# Minibinder design against a Staphylococcus YueH family protein

The target is a YueH family protein from Staphylococcus.

Target sequence: MRIRNSAVDRLKIKEVQLAEVERQVYIYKNESERATLIAIPDLEWSMLLPDTQDEQELETELVMHLFTLMDDDDAEHIARQIIQWLQ

Starting binder sequence: NPALRILEVLIRNFSGNPFAARQLASLYRYLARRPDLSARKVLEIIYKFVQILAPRLSPEERERLYEIFFEAAAEVEEEIDEEEDEQ

Co-folded model of the target and the binder:
């Protein structure tokens, strides 16, 4: 049995503070689908970001979903953190 | 940006649902700080947000959300079309 390493190499697990609780953010870049999966398991939430060029467009896509999960300041902060981690 | 009027109408009509009103206000404040976005782009973003918000509402509130959105959007689209047709 062989395990393909490409999926593991594209997975990042980061940590953010949200409401004084440390939460994990999973970032999986799927180059074949030209998309990035973002997941916050503690919030039972995930979304698919398009593999696009424009950081402001990515921020807009992220905050639209994050505004439904957390307050404004947290949503914008976490969105910007995710974008930095995608670089 | 005339498309922001859609969010103003939605916020007023959902004042009895603090969850929905707060999330709509979060998007309003974010888009108000984005003067780079055209009226058509803001309208598209608001529609996407309505689709994200709708499943979190009761069936009656979902119906109201879409009714109010499309009524306000039609008025705004007329303004956008007039501005684009003028020289």
């Amino acid at each position: 049995m062989r395990i393909r390493n490409s999926a593991v190499d594209r997975l990042k697990i980061k940590e953010v503070q949200l409401a004084e609780v440390e939460r994990q953010v999973y970032i999986y870049k799927n180059e074949s689908e030209r998309a990035t999966l973002i997941a916050i398991p503690d919030l039972e939430w995930s979304m698919l970001l398009p593999d696009t060029q424009d950081e402001q467009e990515l921020e807009t896509e992220l905050v639209m979903h994050l505004f439904t999960l957390m307050d404004d300041d947290d949503a914008e902060h976490i969105a910007r953190q995710i974008i930095q981690w995608l670089q | 940006n005339p498309a922001l009027r859609i969010l103003e109408v939605l916020i007023r009509n959902f004042s009895g649902n603090p969850f929905a009103a707060r999330q709509l206000a979060s998007l309003y404040r974010y888009l108000a700080r984005r003067p780079d976005l055209s009226a058509r782009k803001v309208l598209e973003i608001i529609y996407k947000f309505v689709q994200i918000l709708a499943p979190r509402l009761s069936p009656e509130e979902r119906e109201r959300l879409y009714e109010i959105f499309f009524e306000a959007a039609a008025e705004v689209e007329e303004e956008i079309d007039e501005e684009e047709d003028e020289q």

All structures and binding effects described here are computed predictions, not measurements.

## Helices 2 and 3 against target Met64 and Thr68

Note on binder Gln23 to Asn with Lys48 to Arg: predicted binding goes up from the starting design. In helix 2, Asn23 keeps the glutamine's contact with target Thr68 and adds a hydrogen bond to its backbone. In helix 3, Arg48 does what the lysine did, forming a salt bridge with target Glu61 and lying against target Met64. Elsewhere, binder Leu27 leaves target Phe67, and binder Arg33 comes near target Arg80, another positive charge. Neither substitution can be credited alone, and both carry forward into the current lead.

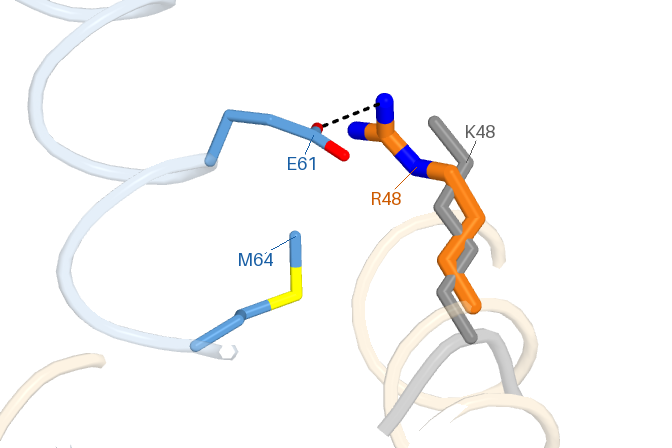
Binder Lys48 to Arg beside target Glu61 and Met64, with the old side chain in gray, the new one in orange and target residues in blue. In every panel, a dashed line is a polar contact in that particular model; a bond that most other predictions lack is treated as absent in the text.

The predicted effect of Phe19 to Ile on binding is positive. The phenylalanine in binder helix 2 only grazes target Thr68, and the isoleucine makes no lasting contact. However, binder Leu27 returns to target Phe67, and binder Phe49 and Arg56 settle against Thr68, although Asn23 loses its backbone hydrogen bond. Removing the bulky ring may let these neighbors seat better. This variant becomes the current lead.

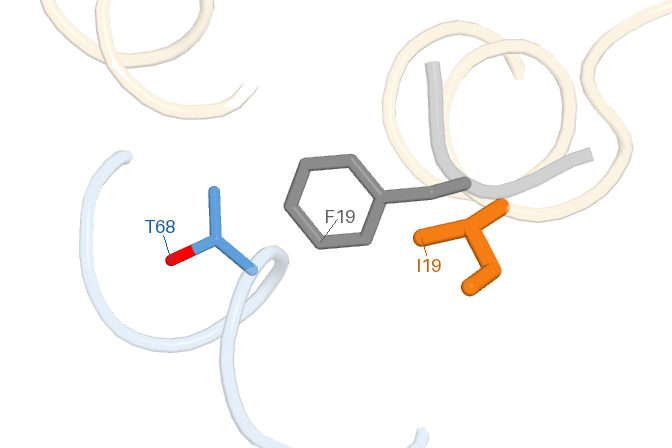
Binder Phe19 to Ile, shown with target Thr68.

The modeled complex suggests that Arg56 to Tyr loosens binding relative to the current lead. From binder helix 3, the arginine both touches target Thr68 and hydrogen-bonds to it. Tyrosine keeps only the touch, and binder Asn23 and Phe49 also lose contact with Thr68. A rigid ring probably cannot place a hydrogen-bond donor where the flexible arginine does. Arg56 stays.

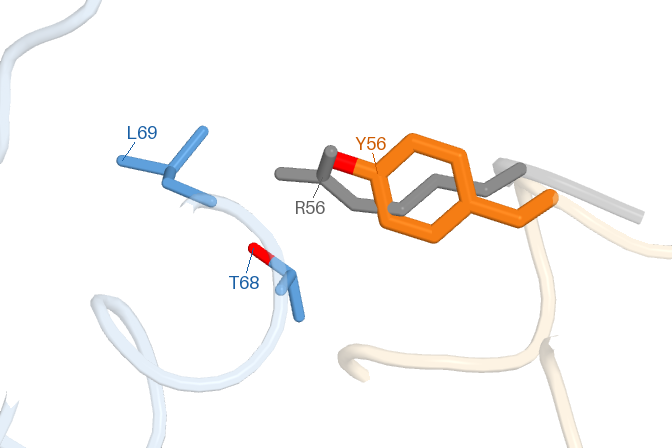
Binder Arg56 to Tyr, shown with target Thr68 and Leu69.

The Ile45 to Ala variant should bind about as well as the current lead. Isoleucine in binder helix 3 rests against target Thr60 and Met64, which alanine scarcely reaches. Binder Leu27 trades target Phe67 for Met64, and binder Asp36 gains a hydrogen bond to target Gln56, while binder Tyr30 loses some contact with target Glu59. The gains may offset the smaller side chain. The lead keeps Ile45.

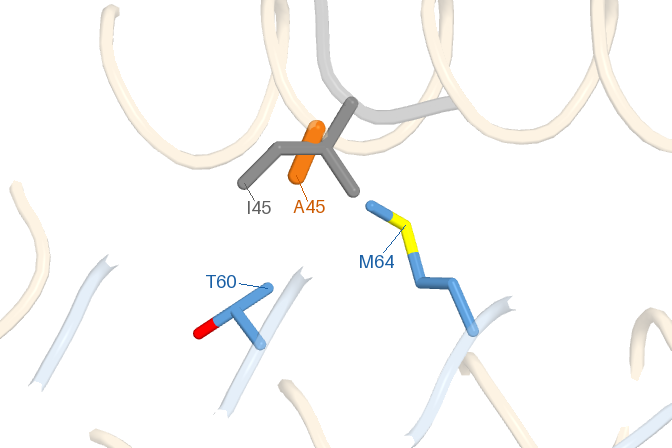
Binder Ile45 to Ala, shown with target Thr60 and Met64.

Note on Arg48 to Gln with Ile52 to Leu, both in binder helix 3: predicted binding goes down. Gln48 still lies against target Met64 but, being neutral, cannot form the salt bridge with target Glu61. Leu52 meets target Met64 and His65 just as the isoleucine does. Binder Phe49 gains contact with target Phe67, and binder Asn23 leaves target Thr68. The lost charge pair is the likelier cause, though the leucine's shape could contribute. Neither substitution is kept.

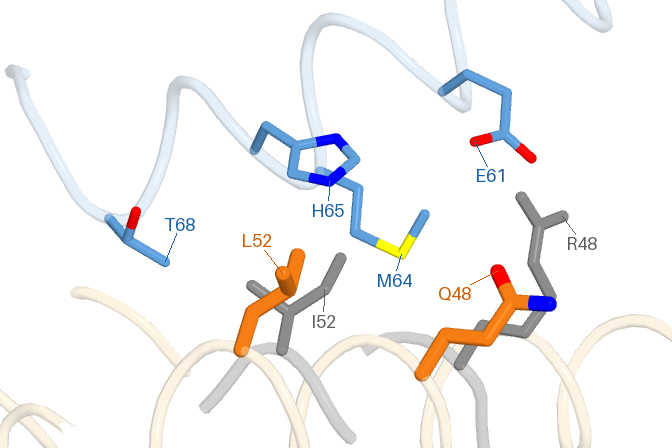
Binder Ile52 to Leu and Arg48 to Gln, shown with target Glu61, Met64, His65 and Thr68.

The computed effect of Asn23 to Gln on binding is neutral. Restoring the original binder residue preserves contact with target Thr68 and adds a hydrogen bond to its backbone, while binder Arg34 gains contact with target Gln56. Either amide seems to suit this position, and the backbone bond brings no evident advantage. Asn23 stays.

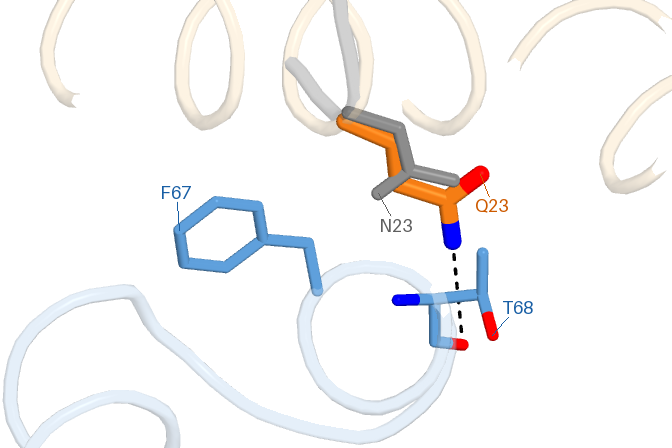
Binder Asn23 to Gln, shown with target Phe67 and Thr68.

The model suggests that Arg48 to Lys with Arg56 to His weakens binding relative to the current lead. Lys48 preserves both the salt bridge to target Glu61 and the contact with target Met64. The shorter His56 hardly reaches target Thr68 and loses the hydrogen bond, and binder Leu27 leaves target Phe67. The contacts point toward position 56, although this pair cannot separate the two effects. Both arginines remain.

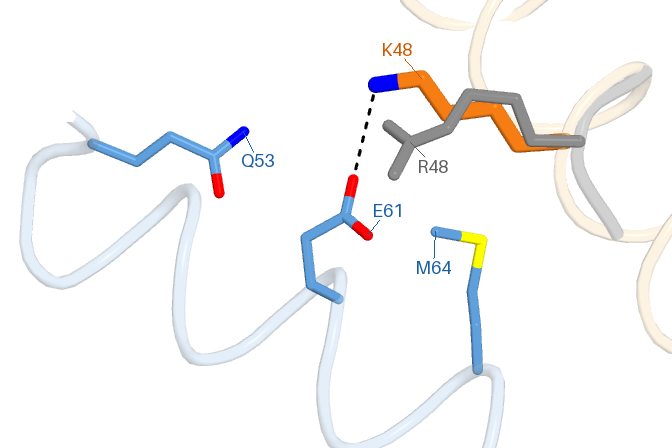
Binder Arg48 to Lys, shown with target Gln53, Glu61 and Met64.

## Helix 2 and the target surface around Phe67

The variant combining Asn23 to Thr with Tyr30 to Glu should bind far less tightly than the current lead. In the lead, binder Asn23 touches target Thr68, while binder Tyr30 spreads across target Glu59, Thr60, Val63, Phe67 and Glu76 and hydrogen-bonds to Glu59. The variant cannot be placed reliably on the target, so its contacts are unknown. Replacing a broad aromatic ring with a negative charge near target glutamates is plausibly costly, but Thr23 may share responsibility. Both substitutions are dropped.

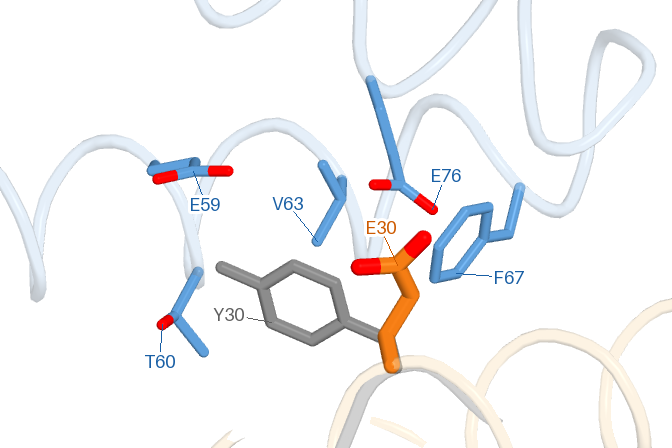
Binder Tyr30 to Glu, with the variant laid onto the earlier design's pose, beside target Glu59, Thr60, Val63, Phe67 and Glu76.

## Helix 3 near target Thr68 and Leu69

Note on Arg56 to Trp: predicted binding goes down. The large indole touches target Leu69 as well as Thr68, but the arginine's hydrogen bond to Thr68 disappears. Binder Phe49 also loses Thr68, while binder Asn23 regains its bond to that residue's backbone. As with tyrosine, aromatic surface appears to be a poor exchange for arginine's polar tip. The lead is unchanged.

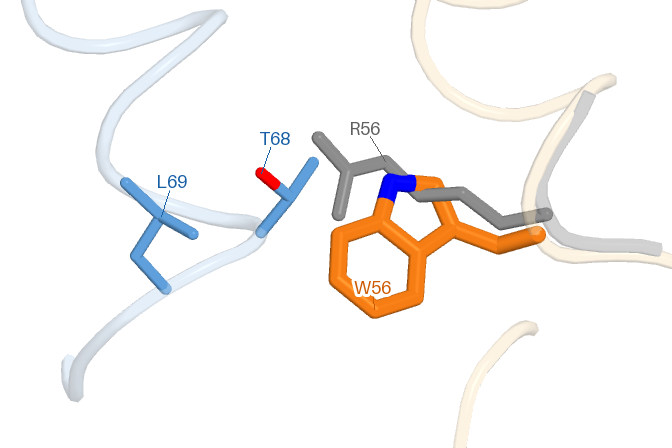
Binder Arg56 to Trp, shown with target Thr68 and Leu69.

## The loop and the interface margins

The predicted effect of Asp36 to His on binding is neutral. Both side chains, in the loop between binder helices 2 and 3, only brush target Gln56. Binder Leu27 loses target Phe67 and binder Arg34 loses its hydrogen bond to target Thr60, without evident cost. Position 36 seems too peripheral for its charge to matter much, and Asp36 stays.

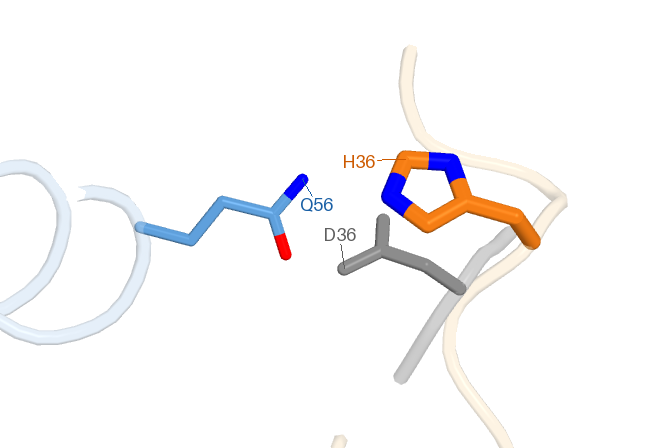
Binder Asp36 to His, shown with target Gln56.

The modeled complex suggests that Arg29 to Asn leaves binding about the same as in the current lead. The arginine in binder helix 2 forms a salt bridge with target Asp72, whereas the short, neutral asparagine holds no contact. Binder Leu27 again leaves target Phe67. This salt bridge appears dispensable, perhaps because water competes for it. The lead retains Arg29.

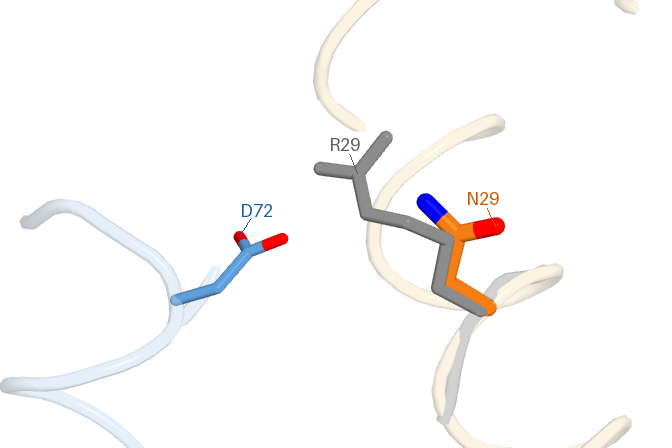
Binder Arg29 to Asn, shown with target Asp72.

The Leu43 to Tyr variant should bind more tightly than the current lead. Neither side chain at this position in binder helix 3 makes sustained contact with the target. The visible change is a new hydrogen bond from binder Arg34 to target Gln56. Tyrosine might influence how the helix and nearby loop sit, but the contacts do not establish a mechanism. Tyr43 carries forward into the current lead.

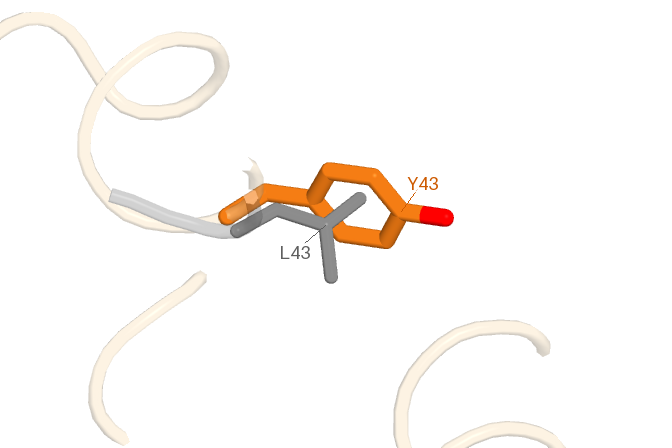
Binder Leu43 to Tyr, with no target residue close enough to be drawn.

## Helix 3 near target Glu61, and sites off the interface

Note on Arg48 to Lys: predicted binding stays put. Lysine reproduces the salt bridge with target Glu61 and the contact with target Met64, as both side chains offer a long hydrocarbon stem and a positive tip. This supports His56 as the source of the earlier loss when the two were paired. Arg48 stays.

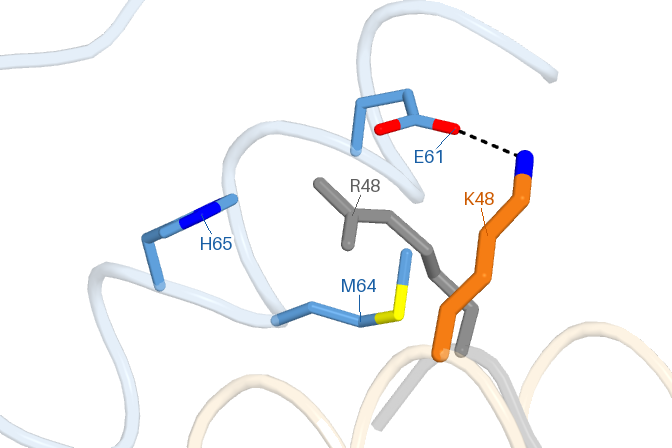
Binder Arg48 to Lys, shown with target Glu61, Met64 and His65.

The predicted effect of Arg48 to Ala on binding is strongly negative. Alanine still touches target Met64 but has no charge to offer target Glu61. The salt bridge from binder Lys41 to target Glu57 and the hydrogen bond from binder Tyr30 to target Glu59 also vanish, and binder Arg33 is no longer near target Arg80. This lone substitution suggests that a long, positive side chain here anchors the binder along the acidic stretch of the target helix. Alanine is not adopted.

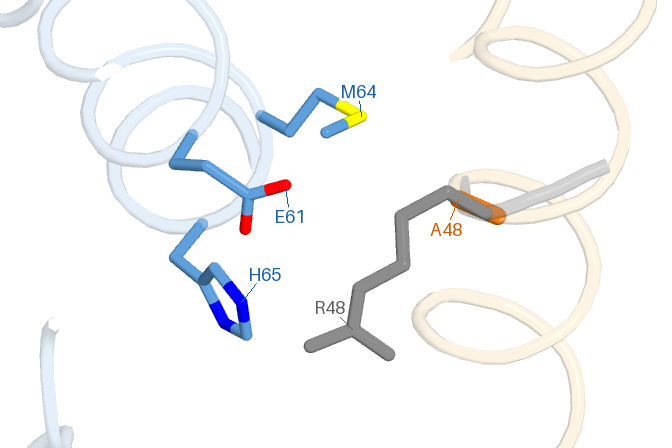
Binder Arg48 to Ala, shown with target Glu61, Met64 and His65.

The model suggests that Tyr47 to Arg with Glu78 to Pro makes little difference to binding. These positions, in binder helices 3 and 4, have no persistent target contact before or after. Proline generally disrupts helices, so this result is no assurance about the binder's stability. Neither substitution is kept.

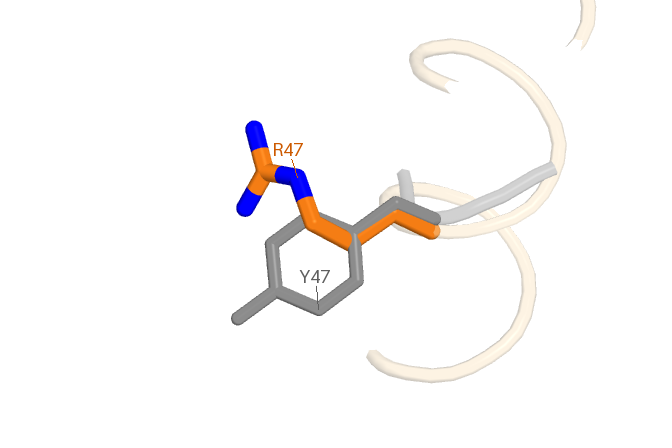
Binder Tyr47 to Arg, with no target residue near enough to be drawn.

## The loop and helix 3 along the target's acidic stretch

The variant combining Asp36 to Glu with Arg48 to Lys should bind as well as the current lead. Glu36 gives up the aspartate's faint contact with target Gln56, while Lys48 holds target Glu61 and Met64. Binder Lys41 loses its salt bridge with target Glu57, binder Arg56 lies less closely against target Thr68, and binder Arg33 is no longer near target Arg80. The Lys41 bridge therefore seems less important than the one from position 48. The lead is unchanged.

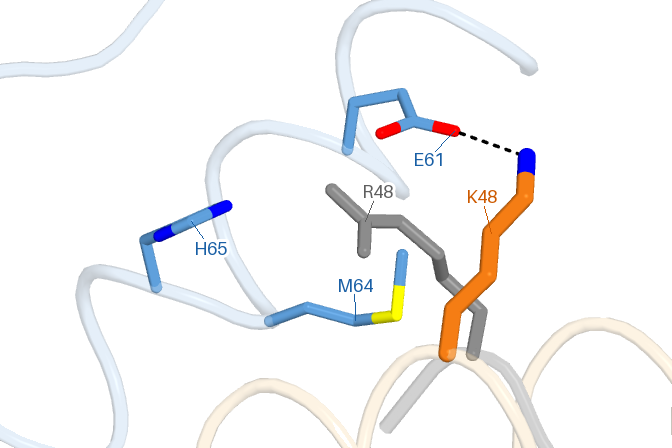
Binder Arg48 to Lys from this paired variant, shown with target Glu61, Met64 and His65.

Note on Arg34 to Val with Arg48 to Asn: predicted binding goes down sharply. In the binder loop, valine touches target Gln56 but cannot make the arginine's hydrogen bonds to Gln56 and Thr60. Asn48 keeps contact with target Met64 and loses the salt bridge to target Glu61. A new hydrogen bond from binder Tyr30 to Gln56 does not compensate. The loss fits the other neutral residues tried at position 48, leaving the share due to Val34 unresolved. Both arginines stay.

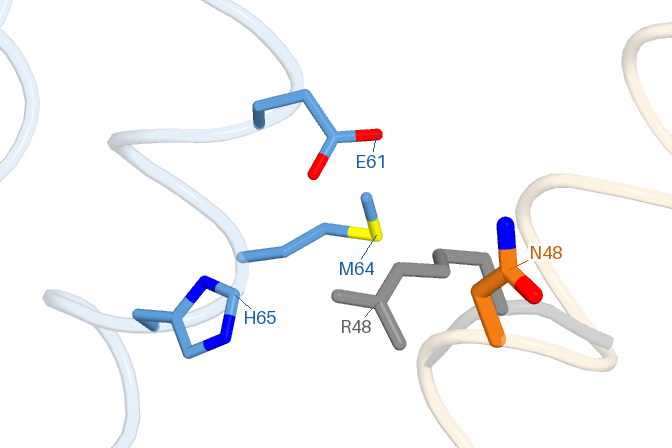
Binder Arg48 to Asn, shown with target Glu61, Met64 and His65.

## What the target favors

The best design overall carries Phe19 to Ile, Gln23 to Asn, Leu43 to Tyr and Lys48 to Arg. It is predicted to bind far better than the starting design, with a confidently modeled interface.

Final binder sequence: NPALRILEVLIRNFSGNPIAARNLASLYRYLARRPDLSARKVYEIIYRFVQILAPRLSPEERERLYEIFFEAAAEVEEEIDEEEDEQ

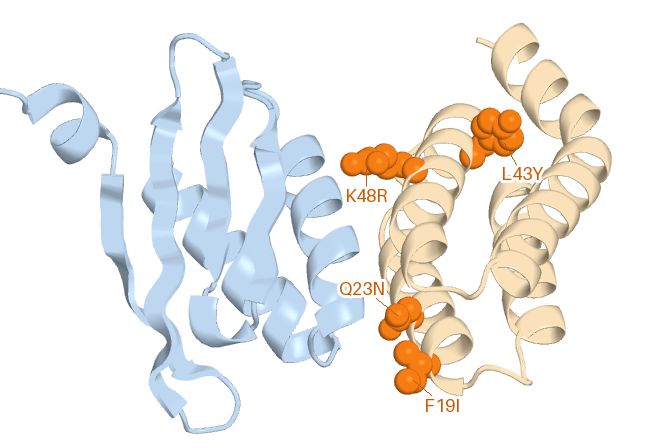
The whole final complex, with the target in pale blue, the binder in pale orange and the side chains that differ from the start as orange spheres.

The predictions most clearly favor a long, positive side chain at binder position 48, pairing with target Glu61 while lying against Met64. Arginine and lysine serve about equally. At binder position 56, they favor arginine, which hydrogen-bonds to target Thr68. Either asparagine or glutamine suits binder position 23, also beside Thr68.

The modeled nonpolar contact comes largely from binder Tyr30 over target Thr60, Val63 and Phe67, and from binder Ile45, Phe49 and Ile52 around target Met64. Ile45 tolerates alanine, while Tyr30 and Ile52 were changed only in pairs and Phe49 not at all, so keeping those three is the cautious choice. The same caution applies to binder Arg34, which hydrogen-bonds to target Gln56 and Thr60. Binder positions 29 and 36 look permissive, and Ile19 and Tyr43 are favored, apparently through indirect effects.

The predictions argue against neutral residues at binder position 48, aromatic rings at position 56, and the combination of Thr23 with Glu30. They favor a binder that covers the target's Met64 and Phe67 surface while keeping a positive charge at Glu61 and an arginine hydrogen bond at Thr68.